# Fitting a nanobody to a helical face of a DUF3572 protein

A helical surface made largely of alanine and leucine poses a chemical problem: it offers few side chains for hydrogen bonding, and its small residues leave shallow spaces for a partner to fill. The target here, a DUF3572 domain-containing protein from Rhodospirillales, presents such a surface, along with some polar groups. The binder is a nanobody.

Target sequence: MKAEQAETIGLMALAYLAGREDLLQRFLGETGMSAGDLRAAAGDPAALGGILDFLLGDDSRVLDFAAGAGLRPEDPLRARHSLPGHHPGDRGAL

Starting nanobody: EVQLVESGGGLVQAGGSLRLSCVASGIIISLHLIAWYRQPPGNERDWVATIIRDVILYADSVKGRFTVSRDNAKNTLYLQMNSLEPEDTATYYCWDFFSEIWGQGTLVTVSS

Modelled complex:
């Protein structure tokens, strides 16, 4: 997946969270971020990757996101792999 | 001071169309995450659509009937509403996620 396409999917994930207050509060609580930090995330591919990680942590959540965004079920994971940050091979510890 | 001002609401028959406007001041609307919400009479606000940069998401209930667009030169967000149904009757608000500011709302009434 090209980086531009993956960033677009990351922005879709941010938009999805903004429309889901319960999920948004859970994401902010788990990451320690504020809503203001999410403004910066719109311009940061690594932060967009982190939002996708949150969605990918629950199968029903990521499938609901994909359906609502008009994406294939595999697209969120493919986008995550094309964004910087936490990849399976990026850190020795996790 | 951040302000959002909605307009374009009114009375329309079922099957009709309206275009709502949300004029922003105090922010550059293209750099913010902006959402349309609606509040049916006597009910809670429901999410309608969200735009950030080139990304737009819609609620399932409005997909294919409503379209969001933006005019950056006018700092204005639009909601084009087609094939309106009586269930679309509500006060429509725009909301800026980053400043947490709501507009005053514009009433849309769809008669059967």
């Amino acid at each position: 997946m090209k980086a531009e396409q993956a960033e677009t999917i990351g922005l879709m994930a941010l938009a999805y969270l903004a429309g889901r207050e319960d999920l948004l509060q859970r994401f902010l609580g788990e990451t320690g971020m504020s809503a203001g930090d999410l403004r910066a995330a719109a311009g940061d591919p690594a932060a967009l990757g982190g939002i996708l990680d949150f969605l990918l942590g629950d199968d029903s959540r990521v499938l609901d996101f994909a359906a609502g965004a008009g994406l294939r079920p595999e697209d969120p994971l493919r986008a995550r792999h094309s964004l910087p940050g936490h990849h399976p091979g990026d850190r020795g510890a996790l | 001071e951040v302000q959002l001002v909605e307009s374009g609401g009114g009375l329309v028959q079922a099957g009709g169309s309206l275009r709502l406007s949300c004029v922003a001041s105090g922010i550059i609307i293209s750099l913010h995450l902006i959402a349309w919400y609606r509040q049916p009479p006597g009910n809670e606000r429901d999410w309608v659509a969200t735009i950030i940069r080139d990304v737009i998401l819609y609620a399932d209930s409005v997909k294919g009937r409503f379209t969001v667009s933006r005019d950056n030169a006018k700092n204005t967000l639009y909601l084009q509403m087609n094939s309106l149904e009586p269930e679309d009757t509500a006060t429509y608000y725009c909301w800026d996620f980053f400043s947490e500011i709501w507009g005053q709302g514009t009433l849309v009434t769809v008669s059967s």

Residues are numbered sequentially along each chain, without an antibody numbering scheme. All structures and outcomes below come from computation, and none from measurement.

In the starting model, the binder's Leu33 in CDR1 lies against target Leu14 and Ala18. CDR2 covers target Leu11, Met12, Ala15 and Tyr16, while CDR3 reaches Leu24, Leu38 and Arg39. Each variant adds a single mutation to the best design so far and is compared with that design.

## CDR1 and CDR3 beside target Arg39

The His32Asn variant is predicted to bind better than the starting design. In CDR1, His32 only grazes target Arg39, whereas Asn32 forms a hydrogen bond with it. An amide oxygen is a good acceptor for arginine's guanidinium group, which plausibly explains the gain. Asn32 is carried forward.

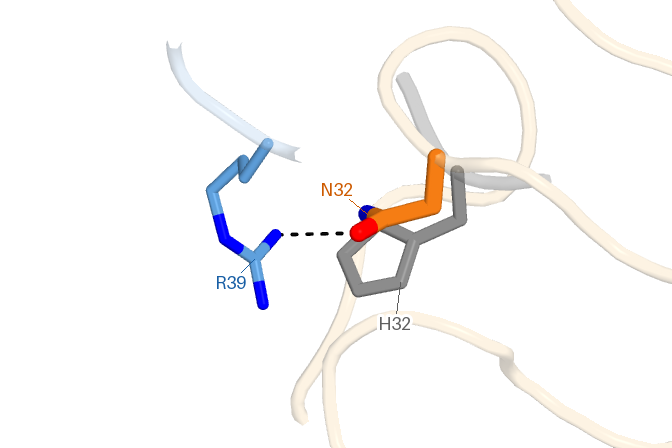
His32Asn beside target Arg39, with the old side chain in gray, the new one in orange and the target in blue. Dashes in these pictures mark polar contacts in a single prediction; the discussion ignores those that don't recur across predictions.

Following Phe98Leu, the target is expected to be bound far more weakly. The CDR3 residue Phe98 rests against target Leu38 and Arg39, but with leucine there the complex cannot be modelled with confidence. Because leucine is also hydrophobic, the result suggests that the size or flat shape of the ring matters.

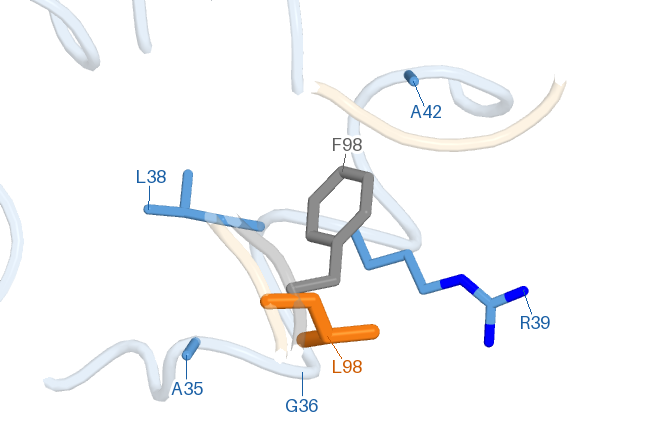
Phe98Leu with target Ala35, Leu38, Arg39 and Ala42.

## CDR2 over target Ala15

The Thr50Val variant should, by prediction, bind less tightly than the best design so far. Both side chains contact target Ala15, though the binder's Arg53 loses its contact with target Leu11. Valine replaces threonine's hydroxyl with a methyl group, so the hydroxyl may help to position CDR2, but the contacts do not establish this.

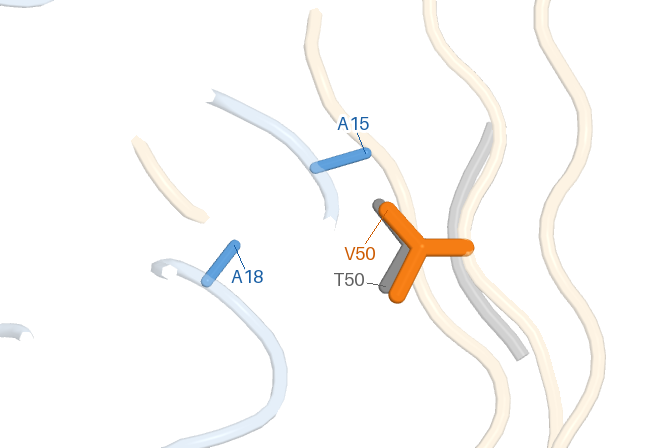
Thr50Val with target Ala15 and Ala18.

## CDR3 and CDR1 between the target helices

Phe97Trp pushes predicted binding downward. In CDR3, Phe97 sits against target Ala18, Leu24 and Leu38. Tryptophan keeps these partners and also reaches target Arg39, while the hydrogen bond from the binder's Asn32 to that arginine disappears. The larger ring may crowd the arginine away from its partner.

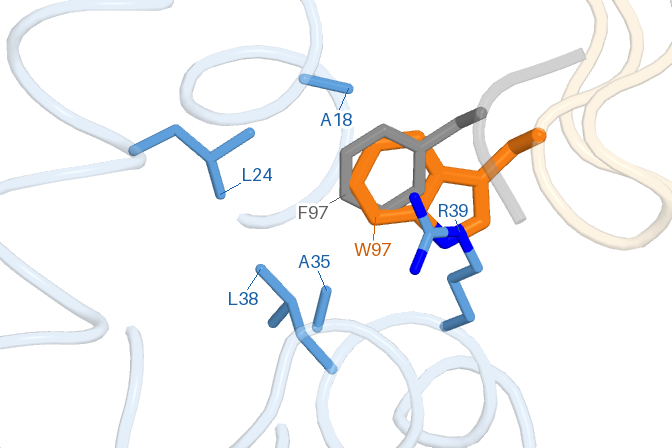
Phe97Trp with target Ala18, Leu24, Leu38 and Arg39.

According to the model, Phe98His probably impairs recognition severely. The contacts of Phe98 with target Leu38 and Arg39 give way to a complex with no reliable arrangement. Histidine is aromatic but smaller and more polar, so a ring alone appears insufficient.

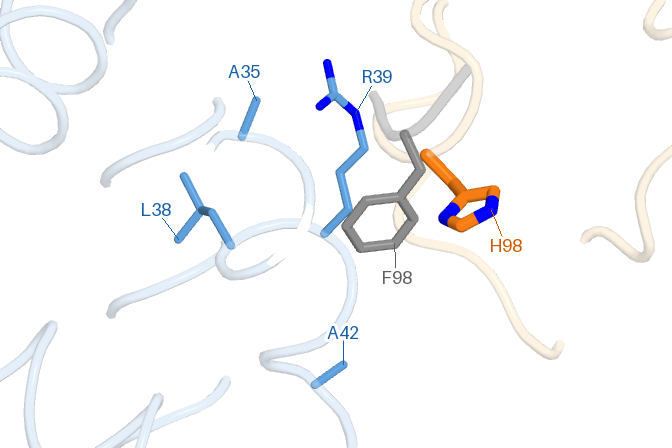
Phe98His with target Ala35, Leu38, Arg39 and Ala42.

For the Leu33Phe variant, computed binding is far worse than for the best design so far. Leu33 lies against target Leu14 and Ala18, and with phenylalanine the binder's placement becomes uncertain. A rigid, larger side chain may not fit so close to the helix, although no dependable structure is available to confirm a clash.

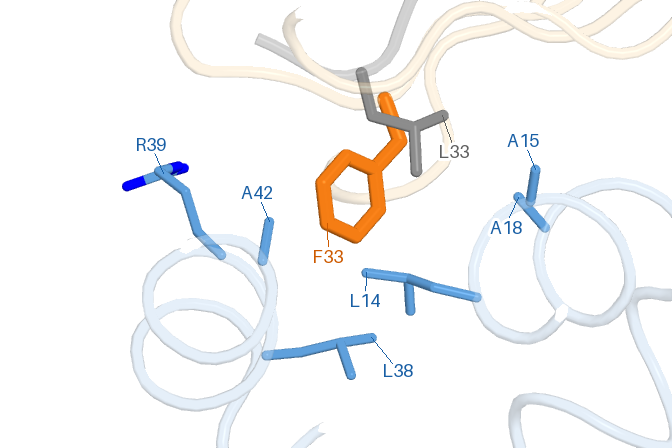
Leu33Phe with target Leu14, Ala15, Ala18 and Leu38.

With Ser99Asn, the target is predicted to be bound better. Ser99 in CDR3 makes only marginal contact with target Arg39, while the longer asparagine forms a hydrogen bond to it. Arginine can donate hydrogen bonds to several acceptors at once, so this amide likely complements the binder's Asn32. Asn99 joins the best design so far.

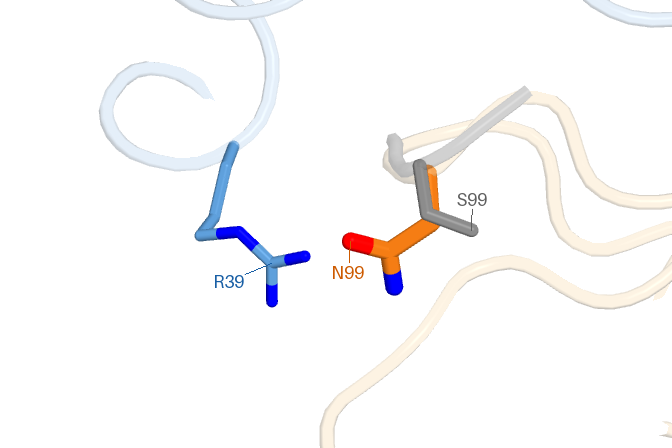
Ser99Asn beside target Arg39.

The Phe97Asn variant is expected to hold the target less tightly. Where Phe97 presses against target Ala18, Leu24 and Leu38, asparagine merely brushes these residues and Ala35. A short polar side chain seems a poor match for this hydrocarbon surface.

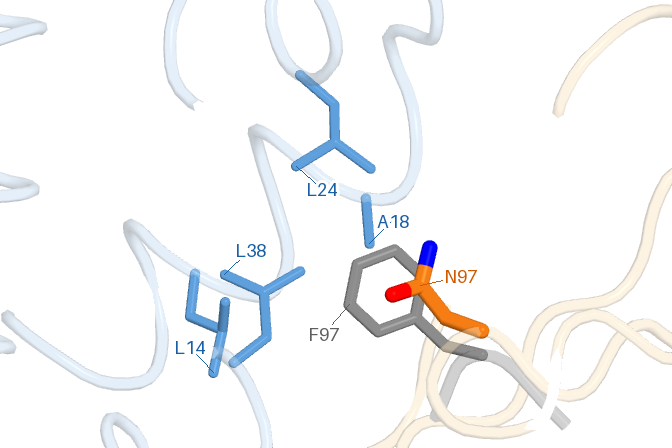
Phe97Asn with target Leu14, Ala18, Leu24 and Leu38.

Phe98Leu, now in the design carrying Asn99, drives predicted binding sharply downward. Once more, the packing of Phe98 on target Leu38 and Arg39 is replaced by an uncertain complex. The added hydrogen bond next door apparently cannot compensate for the missing ring.

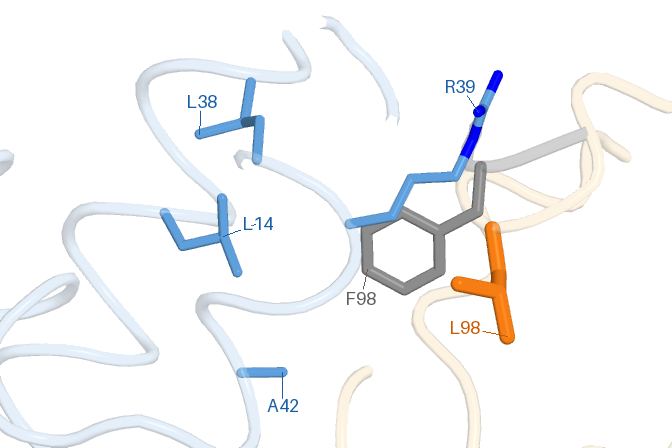
Phe98Leu with target Leu14, Leu38, Arg39 and Ala42.

Per the model, Phe97Leu probably enhances recognition by a wide margin. Leucine keeps the contact with target Leu38 and gives up those with Ala18 and Leu24. Elsewhere, however, the binder's Trp95 now meets target Ala18, and its Phe98 extends to target Leu14. A smaller but still hydrophobic residue may let these neighbors settle closer to the target. Leu97 is retained alongside Asn32 and Asn99.

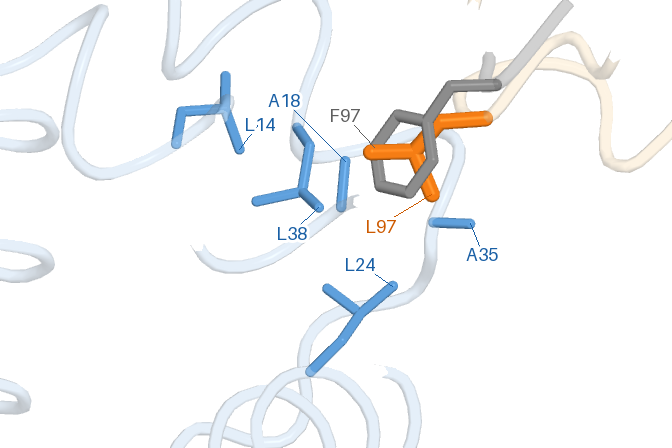
Phe97Leu with target Leu14, Ala18, Leu24 and Leu38.

When Phe98Leu is evaluated in this Leu97 design, its predicted binding is far worse. Phe98 spans target Leu14, Leu38 and Arg39, whereas leucine reaches only Arg39. The binder also loses the Trp95 contact with target Ala18 and the Asn99 hydrogen bond, and its Ile52 shifts from target Leu11 to Ala42. These scattered changes suggest that the ring helps seat the whole binder.

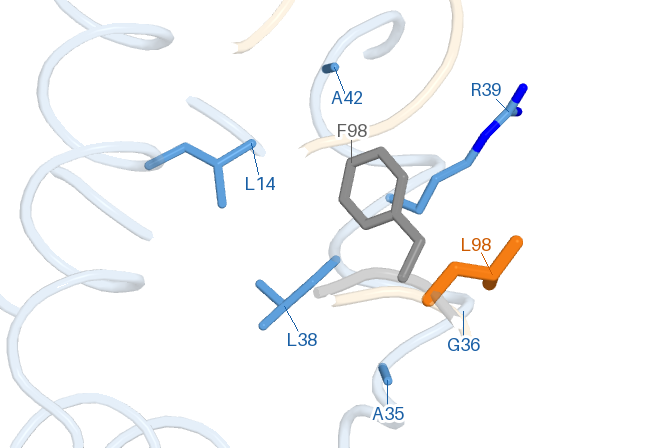
Phe98Leu with target Leu14, Ala35, Leu38 and Arg39.

## CDR2 near target Tyr16 and Ala69

After Leu57Tyr, the target is expected to be bound less well than by the best design so far. Leu57 contacts target Ala15, Tyr16 and Ala69. Tyrosine keeps these, adds Met12, Phe65 and Gly68, and forms hydrogen bonds to the backbone of Phe65 and Ala69. Meanwhile, the binder's Phe98 loses target Leu14. The bulkier residue may tilt the binder, so that local gains are outweighed by a poorer fit at CDR3.

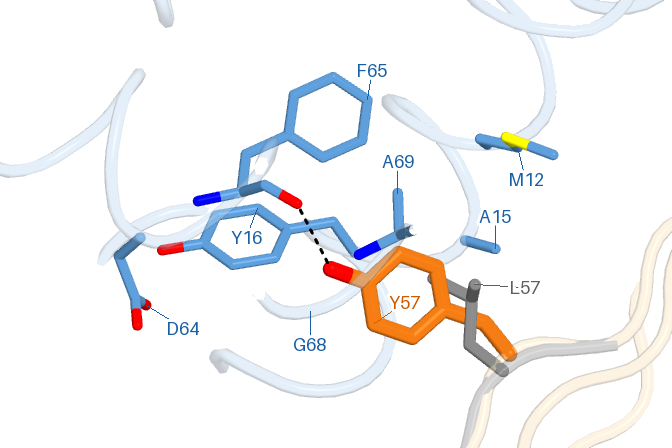
Leu57Tyr with target Met12, Ala15, Tyr16, Phe65, Gly68 and Ala69.

## The CDR1 rim and CDR3 around target Leu38 and Arg39

The Leu31Ile variant should bind about as well as the best design so far, according to the prediction. In CDR1, Leu31 only skims target Arg39, and isoleucine makes no consistent contact with the target. The position probably contributes little either way, and Leu31 stays.

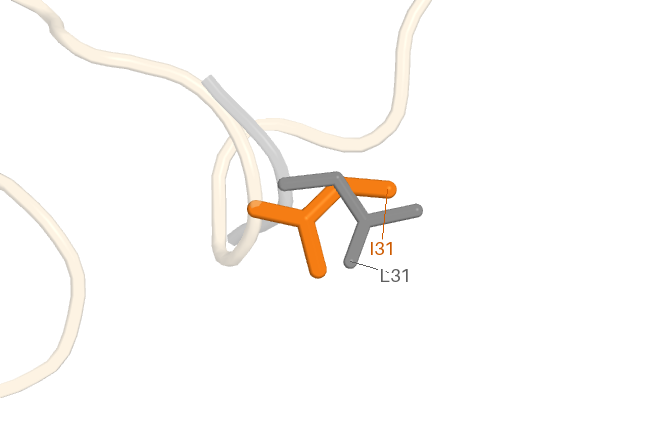
Leu31Ile, with no target residue close enough to be drawn.

Phe98Ile sends computed binding steeply downward. Like leucine, isoleucine retains target Arg39 but loses Leu14 and Leu38. The binder's Ile52 picks up target Leu14, yet Trp95 loses target Ala18, Glu100 loses target Ala35, and the Asn99 hydrogen bond breaks. Neither aliphatic shape seems able to bridge the surfaces that phenylalanine joins.

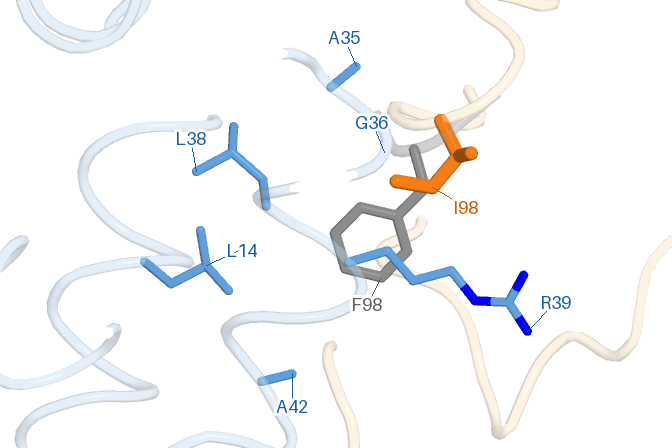
Phe98Ile with target Leu14, Ala35, Leu38 and Arg39.

In the model, Leu97Gln probably impairs recognition. Glutamine contacts target Ala18 in place of Leu38, and the contacts of the binder's Trp95 with target Ala18 and Phe98 with target Leu14 are lost. Since glutamine is close to leucine in size, being smaller than phenylalanine appears not to be enough: the side chain likely needs to be nonpolar as well.

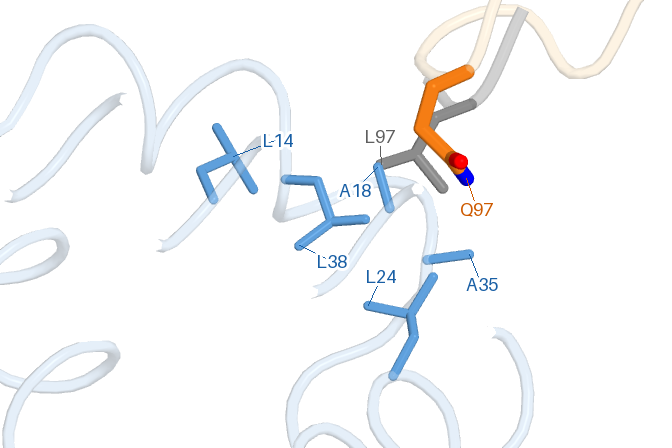
Leu97Gln with target Leu14, Ala18, Leu24 and Leu38.

The Asn99Asp variant is roughly equivalent in predicted binding to the best design so far. The hydrogen bond to target Arg39 becomes a salt bridge. The added attraction may be offset by the cost of stripping water from a charged group. Asn99 is kept.

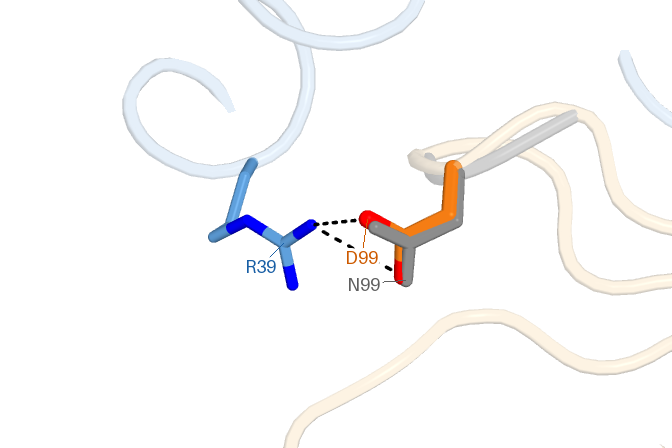
Asn99Asp beside target Arg39.

## The complete interface

The best design overall is His32Asn/Phe97Leu/Ser99Asn. It is predicted to bind far better than the starting nanobody, and its interface is modelled with confidence.

Final nanobody: EVQLVESGGGLVQAGGSLRLSCVASGIIISLNLIAWYRQPPGNERDWVATIIRDVILYADSVKGRFTVSRDNAKNTLYLQMNSLEPEDTATYYCWDLFNEIWGQGTLVTVSS

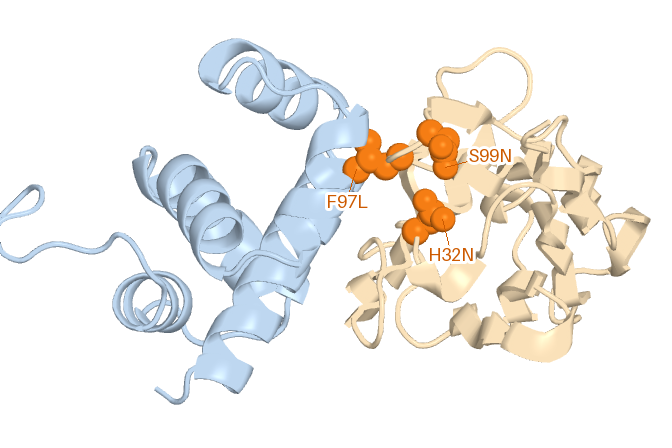
The final complex, with the target in pale blue, the binder in pale orange and the side chains that differ from the start as orange spheres.

The predictions favor a closely fitted hydrophobic core in the binder. Position 98 calls for a large nonpolar ring, with phenylalanine spanning target Leu14, Leu38 and Arg39. Position 97 does best with a medium-sized aliphatic residue against target Leu38, which appears to leave room for Trp95 to reach target Ala18. Leucine is also preferred at position 33, over target Leu14 and Ala18, and at position 57, over target Ala15, Tyr16 and Ala69. Threonine is preferred to valine at position 50.

Around this core, the predictions favor hydrogen-bond acceptors for target Arg39: asparagine at binder position 32, and asparagine or aspartate at 99. The binder's Tyr37 and Lys63 also form hydrogen bonds to the target backbone at Ala18 and Gly68, respectively, although their importance is untested.

The changes to avoid, on these predictions, are leucine, isoleucine or histidine at 98, aromatic or polar residues at 97, and bulky rings at 33 and 57. Additional contacts at one position are not a gain in themselves when they come at the expense of the fit elsewhere.